The target is an RNA polymerase sigma-70 region 2 domain-containing protein from Eubacteriales.

Target sequence: MKPPLKMLIEKYRNNLYTAAFNVCKNAQDAEDVVQDTFLQYWSQKKEFETEQHIRAWLLRVAINKAKNKNNTFFQAKRVPAGGLYGNPGLPVGGVVRIV

Starting nanobody, numbered sequentially along the chain: QVQLQESGGGLVQAGGSLRLSCAASGSITDDTPVGWYRQAPGKQRELVAHSLTDGNIRYADSVKGRFTISRDNAKNTVYLQMNSLKPEDTAVYYCNALRKDRYGDIEDYWGQGTQVTVSS

A model of the two together, with the target as the first chain:
């Protein structure tokens, strides 16, 4: 199953934020983690068996992303280049495949 | 296929406002992730604003509170309202949209960009 992304955001955004914030202790980093987590869900091809599996996956990804925020003493700018996960896009209306 | 075309850039004084438009030649729906990126000379392209749906929007820290992304899906158009502009906002601004093809692979579409120049 793959429910609409809007429904998942409405239902799980606060849970993901709380989990991420408890790990990275930074409100802006937690907000960024939440959006990056939902974008990763939208990007991947796999359909899940149940919504409970989707919830578990979202939490796992959010916690892992929040841990990555903690592993940097120098905070680099958190703005991805070239769209999805820093994958460089073409400067003119081109197509870039993402596996 | 989707083609994106930015417009609305130009020269503006610091403290001024501009509204950028991005016209898409294909359908933009609530499920189409869209964003604005910018690139100043000699710098890497950086995210300005990204929207997954109308209610889930991320802004770069440097533009938060000053810039607003929006979309009009009936017109296949994405907007960036830029207020309280600073010289540091000077860049070429690019529109981005993500679509899935029939195999579920991500297609990453970019416009040609529009120049924004903020004079002090």
């Amino acid at each position: 199953m793959k429910p609409p992304l809007k429904m998942l955001i409405e239902k799980y955004r606060n849970n993901l934020y709380t989990a991420a914030f408890n790990v990275c202790k930074n409100a802006q980093d937690a907000e960024d983690v939440v959006q990056d987590t939902f974008l990763q869900y939208w990007s991947q091809k796999k359909e899940f068996e149940t919504e409970q599996h989707i919830r578990a996956w979202l939490l796992r990804v959010a916690i892992n992303k929040a841990k990555n925020k903690n592993n940097t003493f120098f905070q680099a700018k958190r703005v991805p280049a070239g769209g999805l996960y820093g994958n460089p896009g073409l400067p003119v209306g081109g197509v870039v495949r993402i596996v | 296929q989707v083609q994106l075309q930015e417009s609305g850039g130009g020269l503006v004084q610091a403290g001024g406002s501009l509204r950028l438009s991005c016209a898409a030649s294909g359908s933009i729906t609530d499920d189409t992730p869209v964003g604005w990126y910018r690139q100043a000379p000699g710098k890497q392209r950086e995210l300005v604003a990204h929207s997954l749906t109308d209610g889930n929007i991320r802004y770069a820290d440097s533009v938060k509170g000053r810039f607003t992304i929006s979309r009009d899906n009936a017109k296949n158009t994405v907007y960036l309202q830029m207020n309280s502009l600073k010289p540091e906002d000077t860049a070429v601004y690019y529109c981005n949209a993500l679509r899935k093809d029939r195999y579920g692979d991500i297609e990453d579409y970019w416009g040609q960009g529009t120049q924004v120049t903020v004079s002090s």

Every structure and binding outcome here comes from computation, not from experiment.

What do p.Pro33Leu in the nanobody's CDR1 and p.Leu98Glu in its CDR3 do to the starting design? The pair ranks lower. One change frees the backbone from a proline ring, and the other puts a charge in place of a hydrophobic side chain. Neither design has a reliable pose, so contacts cannot explain the difference.

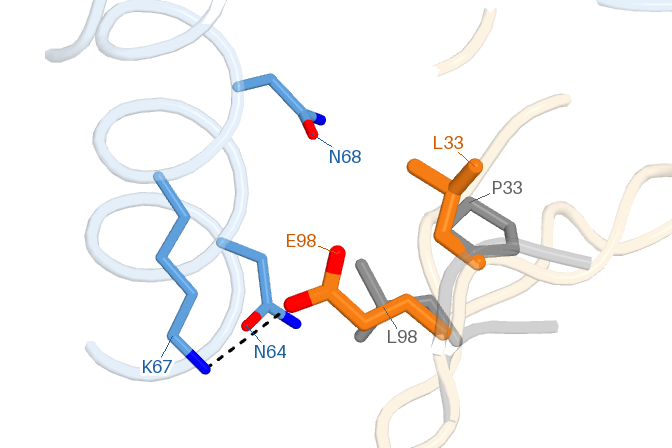
The changes p.Pro33Leu and p.Leu98Glu, with the old binder laid onto the new pose, show old side chains in gray, new ones in orange and target Asn64, Lys67 and Asn68 in blue. Here and below, any dashes link polar atoms that lie close in one sampled model; the text counts only contacts that most of the models share.

How does the starting design respond to p.Asn56Glu and p.Ile57Gln in CDR2? The result is inferior by the score. The loop becomes more polar and more negative, but its placement on the target remains uncertain, and the starting design stays the current lead.

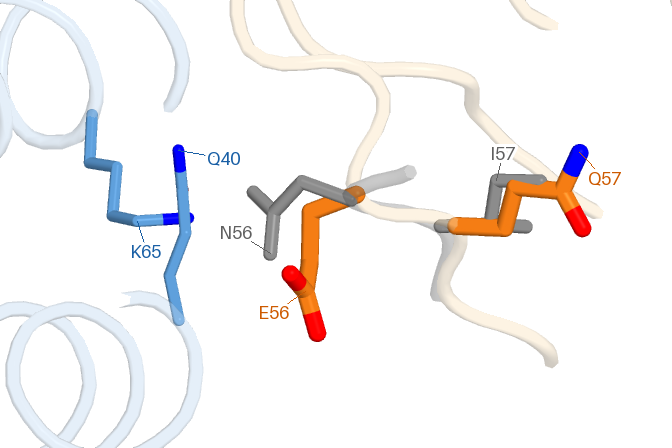
The changes p.Asn56Glu and p.Ile57Gln appear with target Gln40 and Lys65, the old binder laid onto the new pose.

What about p.Gly55Leu, also in CDR2? The modelled interface improves greatly, and this design becomes the current lead. A defined pose emerges in which Leu55 packs against the target's helical residues Lys6, Ile9 and Glu10, while its backbone hydrogen-bonds to Arg13. Glycine has no side chain to offer this surface. Leucine probably anchors the loop by covering Ile9 and the nonpolar stems of its charged neighbours.

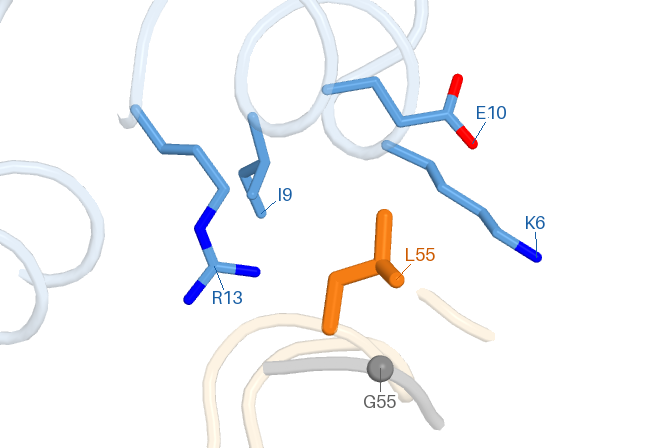
The change p.Gly55Leu is shown with target Lys6, Ile9, Glu10 and Arg13.

What follows from combining p.Leu55Phe with p.Tyr109Leu in CDR3? Together they are predicted to diminish binding sharply. Phe55 keeps the partners that leucine has, but Leu109 gives up the tyrosine's packing on target Val95 and only grazes Gly94. Binder His50, Leu52 and Asn56 also lose contacts with target Leu39, Trp42 and Gln35, respectively. Either change could be responsible, so Leu55 and Tyr109 both stay.

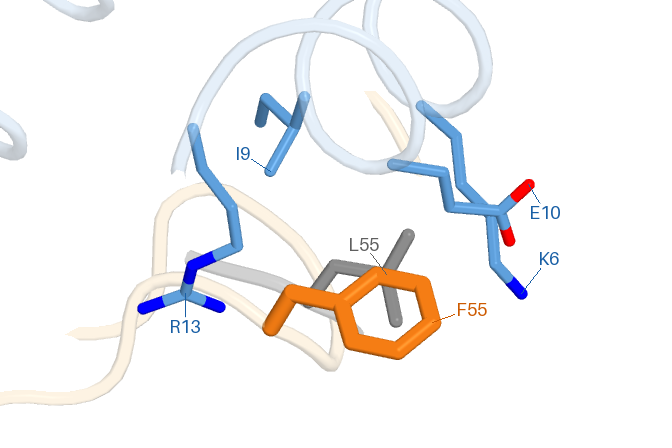
The change p.Leu55Phe is shown with target Lys6, Ile9, Glu10 and Arg13.

How do p.Asn56Met and CDR3's p.Ile106Leu compare with the current lead? They rank lower. Asn56 hydrogen-bonds to the backbone of target Gln35, and methionine trades that bond for wider packing on Ile9, Val34, Gln35 and Phe38. Leu106 still meets target Trp42 and Ser43 but exchanges Ile98 for Tyr85. Hydrogen bonds form elsewhere, yet binder Ile57 loses its own to Gln35, and Leu52 and Thr53 lose some packing. The new contacts apparently fail to repay those losses.

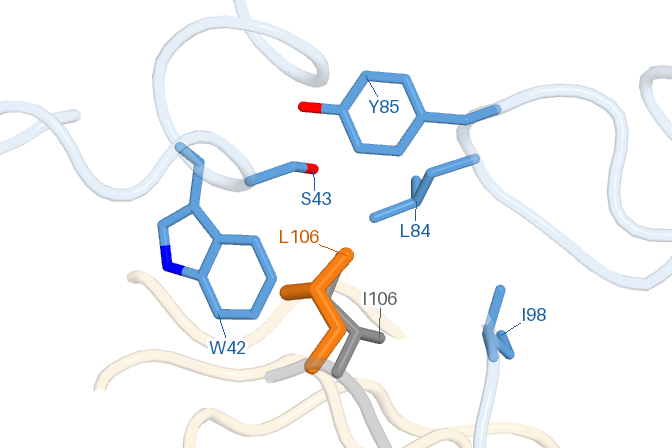
The change p.Ile106Leu is shown with target Trp42, Ser43, Leu84, Tyr85 and Ile98.

What happens with p.Asp31Glu in CDR1 and p.Leu52Gly in CDR2? The modelled interface deteriorates severely, leaving no dependable pose. In the current lead, Asp31 touches target Leu5 and hydrogen-bonds through its backbone to Trp42, while Leu52 rests on a hydrophobic patch of Leu5, Phe38, Leu39 and Trp42. Stripping the side chain from that patch is a plausible cause, though this round does not separate the two changes.

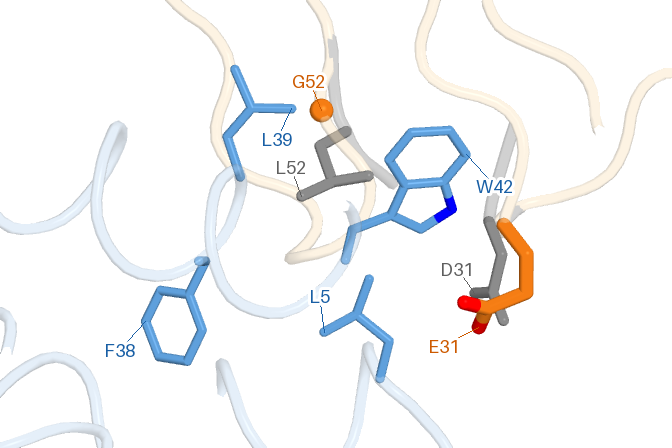
The changes p.Asp31Glu and p.Leu52Gly appear with target Leu5, Phe38, Leu39 and Trp42, the variant laid onto the earlier pose.

Where does p.His50Met in CDR2 leave the design? It is inferior by the score. Histidine packs on target Leu39 and Tyr85 and hydrogen-bonds to the latter, whereas methionine keeps only Leu39. The pose shifts, and binder Asp108 stops packing on target Val96. A ring that can both pack and hydrogen-bond seems to suit this spot better than a flexible nonpolar chain.

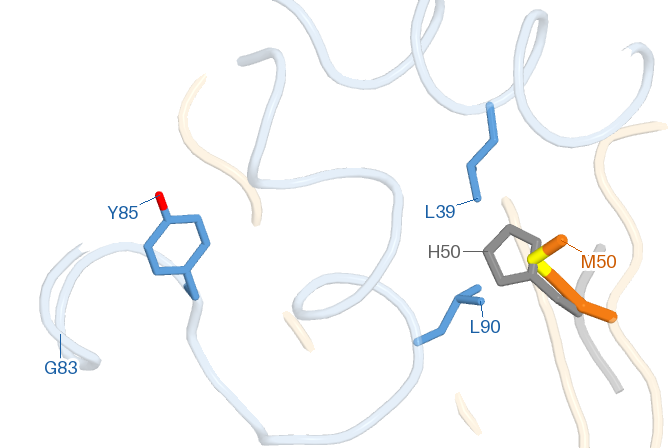
The change p.His50Met is shown with target Leu39, Gly83, Tyr85 and Leu90.

What is the effect of p.Asn56His together with CDR3's p.Arg99Ser? The variant ranks far lower and cannot be placed with confidence. In the current lead, Asn56 both packs on and hydrogen-bonds to target Gln35, while Arg99 merely brushes Trp42. A bulkier ring may fit poorly at position 56, but the arginine could also be supporting its own loop.

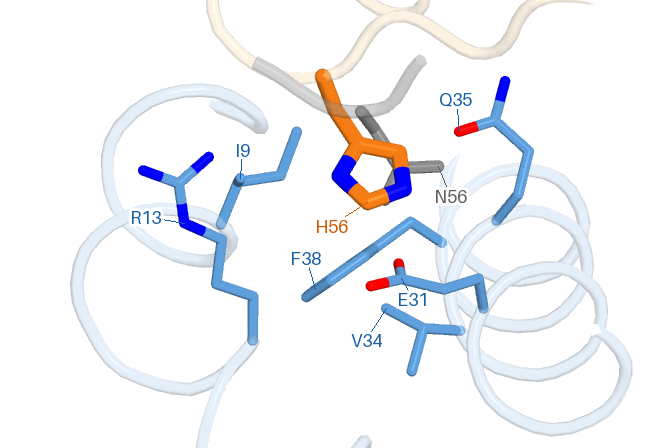
The change p.Asn56His is shown with target Ile9, Arg13, Glu31, Val34, Gln35 and Phe38.

How does p.Tyr109Asn fare on its own? It is predicted to diminish binding greatly. Tyrosine packs on Val95 in a target loop, and asparagine finds no lasting partner. An unfavourable approach between binder Arg58 and target Lys69 disappears without rescuing the design. Both leucine and asparagine lose the Val95 contact, which suggests that the aromatic ring's size matters, although one contact hardly explains so large a drop.

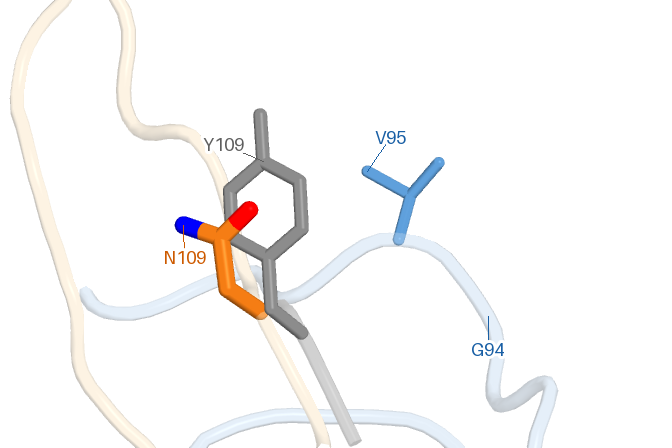
The change p.Tyr109Asn is shown with target Gly94 and Val95.

What does p.Leu52Phe do at the hydrophobic patch? The modelled interface deteriorates. Phenylalanine reaches the same target residues as leucine, and binder Asn56 gains a backbone hydrogen bond to Gln35. However, binder His50 comes away from target Leu39, and Thr53 from Leu5 and Lys6. The larger ring probably finds room at its neighbours' expense.

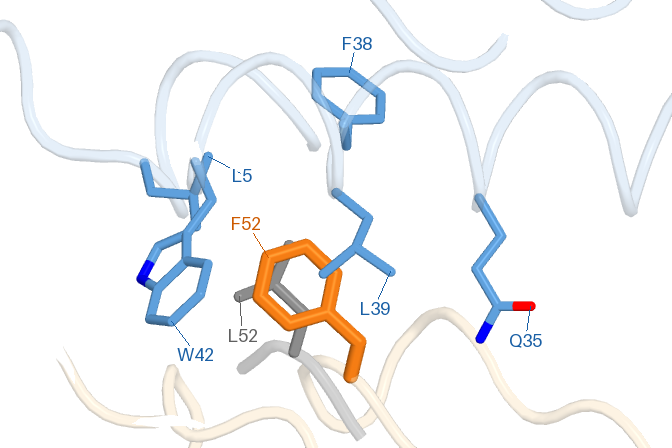
The change p.Leu52Phe is shown with target Leu5, Gln35, Phe38, Leu39 and Trp42.

And p.Asn56Arg by itself? It is far inferior by the score. Arginine exchanges asparagine's bond to the target Gln35 backbone for other hydrogen bonds, a salt bridge with Glu31 and packing on Ile9 and Val34. But the pose moves, binder Leu52 leaves target Trp42, and the backbones of Leu55 and Ile57 lose their bonds to Arg13 and Gln35. A long side chain can evidently collect partners while unsettling the rest of its loop.

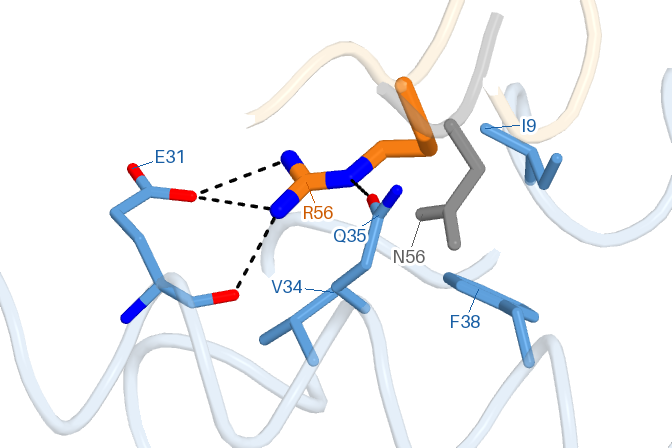
The change p.Asn56Arg is shown with target Ile9, Glu31, Val34, Gln35 and Phe38.

What comes of p.Thr53Phe and p.Ile57Val in CDR2? The pair ranks much lower. Threonine packs on target Leu5, Lys6 and Ile9, but phenylalanine misses Ile9. Val57 preserves the backbone bond to Gln35. As the pose shifts, binder Leu52 loses target Phe38, Lys100 loses its bond to the Gln44 backbone, and Asp108 loses its packing on Val96. Crowding at position 53 is a reasonable guess, though the valine may contribute.

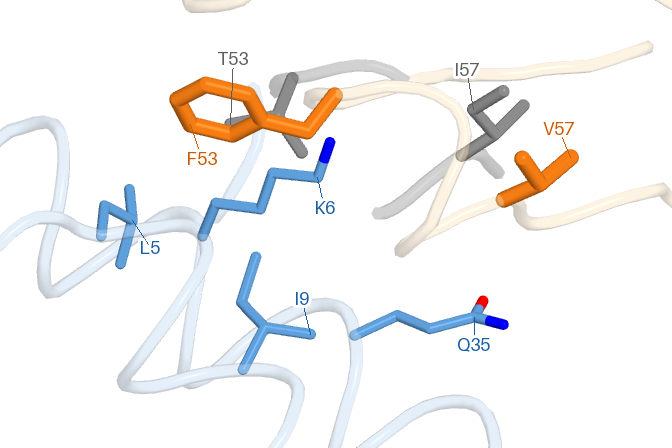
The changes p.Thr53Phe and p.Ile57Val are shown with target Leu5, Lys6, Ile9 and Gln35.

How does the current lead take p.Leu52Trp with p.Gly104Ala in CDR3? Its modelled interface deteriorates sharply. Tryptophan covers the same patch as leucine, and Ala104, like glycine, hardly reaches target Lys45. The binder shifts, losing Asp31's bond to target Trp42, His50's packing on Leu39 and Thr53's on Leu5. The resemblance to the phenylalanine round points to excess bulk, but alanine could also strain CDR3.

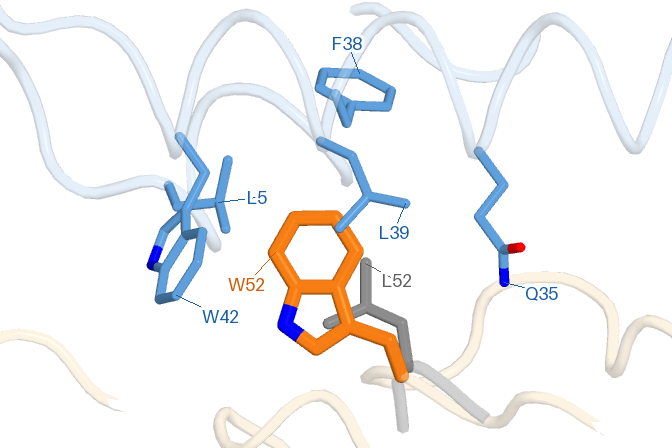
The change p.Leu52Trp appears with target Leu5, Gln35, Phe38, Leu39 and Trp42, the old binder laid onto the new pose.

What if p.Gly104Ala is paired with p.Leu52Lys instead? Predicted binding diminishes greatly, and no trustworthy pose remains. Lysine would bring a charge to the hydrophobic patch that leucine covers, which is likely to be costly. Since Ala104 is never tried alone, its share is unknown.

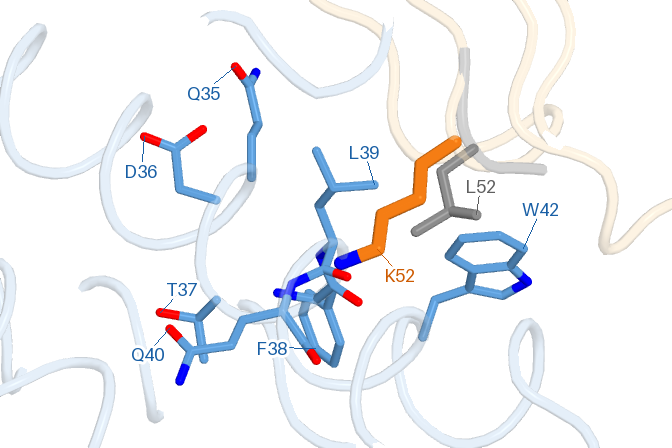
The change p.Leu52Lys appears with target Gln35, Asp36, Thr37, Phe38, Leu39, Gln40 and Trp42, the variant laid onto the earlier pose.

What does p.Asp31Asn do in CDR1? The design ranks about level with the current lead, which is kept. Asparagine retains the backbone bond to target Trp42 but stops packing on Leu5. Among other adjustments, binder Lys64 forms a salt bridge with target Asp32, while binder Asp61 comes unfavourably near the same residue. The charge at position 31 seems dispensable, as fits a bond made through the backbone.

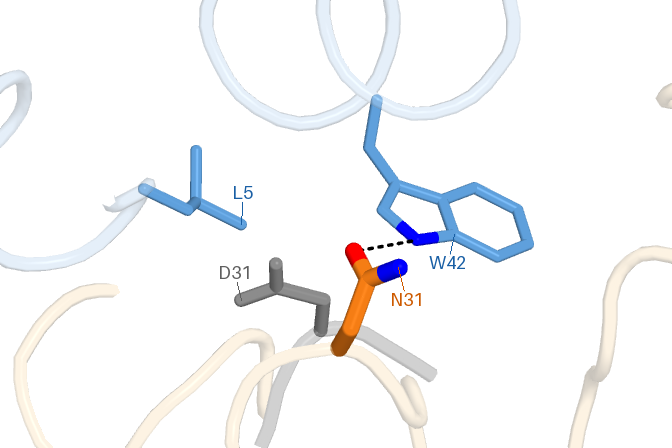
The change p.Asp31Asn is shown with target Leu5 and Trp42.

How does p.Pro33Leu fare alongside CDR3's p.Asp108Glu? The pair is predicted to boost binding, and both changes join Leu55 in the current lead. Proline touches only target Trp42, whereas leucine also reaches Leu39. Glu108 hydrogen-bonds to target Asn87, replacing aspartate's packing and backbone bond with Val96. Binder Leu52, Leu55 and Arg58 each give up a contact, with target Phe38, Arg13 and Gln35, respectively. Fuller hydrophobic coverage and the new bond may outweigh these losses, but neither change can take the credit alone. Leu33 also features in the first round, with a different partner and without Leu55, so context may matter.

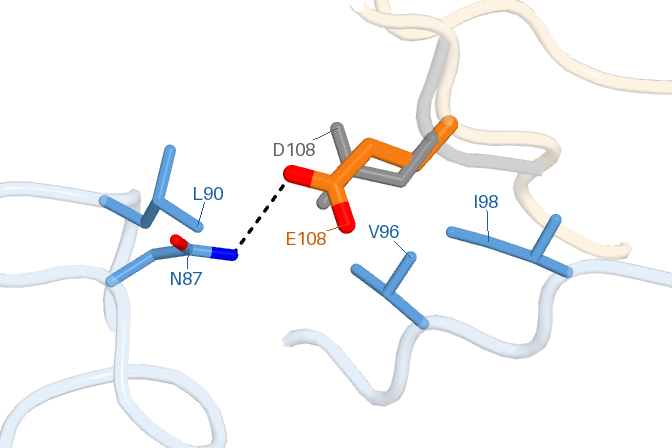
The change p.Asp108Glu appears with target Asn87, Leu90, Val96 and Ile98, the old binder laid onto the new pose.

What happens when p.Leu33Phe and CDR2's p.Asp54Glu are added? The variant ranks far lower, so neither is kept. Phe33 still packs on target Leu39 and Trp42, Glu54 keeps the salt bridge with Lys6 and adds packing there, and binder Leu55 regains its backbone bond to Arg13. These contacts do not explain the drop.

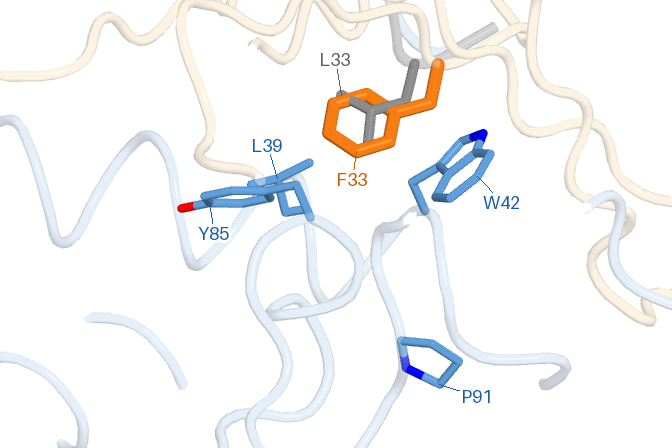
The change p.Leu33Phe is shown with target Leu39, Trp42, Tyr85 and Pro91.

The best design overall carries p.Pro33Leu, p.Gly55Leu and p.Asp108Glu. It ranks far higher than the starting nanobody and has a confidently predicted interface.

Final sequence: QVQLQESGGGLVQAGGSLRLSCAASGSITDDTLVGWYRQAPGKQRELVAHSLTDLNIRYADSVKGRFTISRDNAKNTVYLQMNSLKPEDTAVYYCNALRKDRYGDIEEYWGQGTQVTVSS

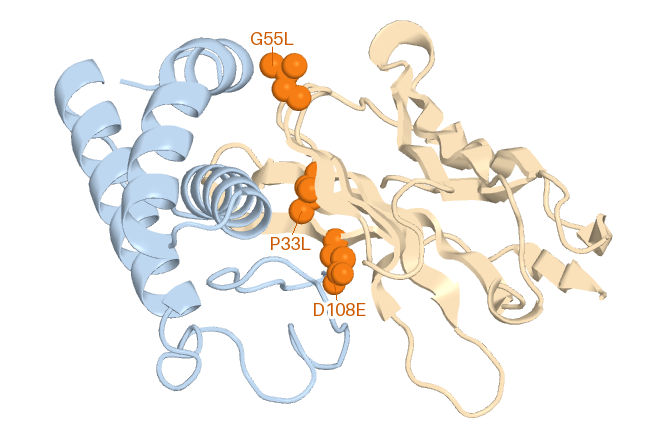
The final complex shows the target in pale blue, the binder in pale orange and the side chains that differ from the start as orange spheres.

For this target, the predictions favor medium-sized hydrophobic side chains against its helices. Binder Leu55, the clearest single gain, covers target Lys6, Ile9 and Glu10, with compact Thr53 beside it. Leu52, Leu33 and His50 share the patch formed by target Leu5, Leu39 and Trp42, and CDR3's Leu98, Lys100 and Ile106 also pack on Trp42.

Around that core, the favored design uses well-placed polar groups. Binder Asn56 and the Ile57 backbone hydrogen-bond to target Gln35, the Asp31 backbone to Trp42, and Glu108 to Asn87. Salt bridges join binder Asp54 to target Lys6, Arg58 to Asp32 and Asp36, and Asp105 to Lys45.

The predictions argue against enlarging Leu52, lengthening Asn56, or replacing His50 with methionine or Tyr109 with asparagine. On the weaker evidence of paired changes, they also discourage glycine or a charge at position 52 and aromatic rings at 33, 53 and 55. A side chain that keeps its neighbours seated tends to rank higher than one that gains contacts by displacing them.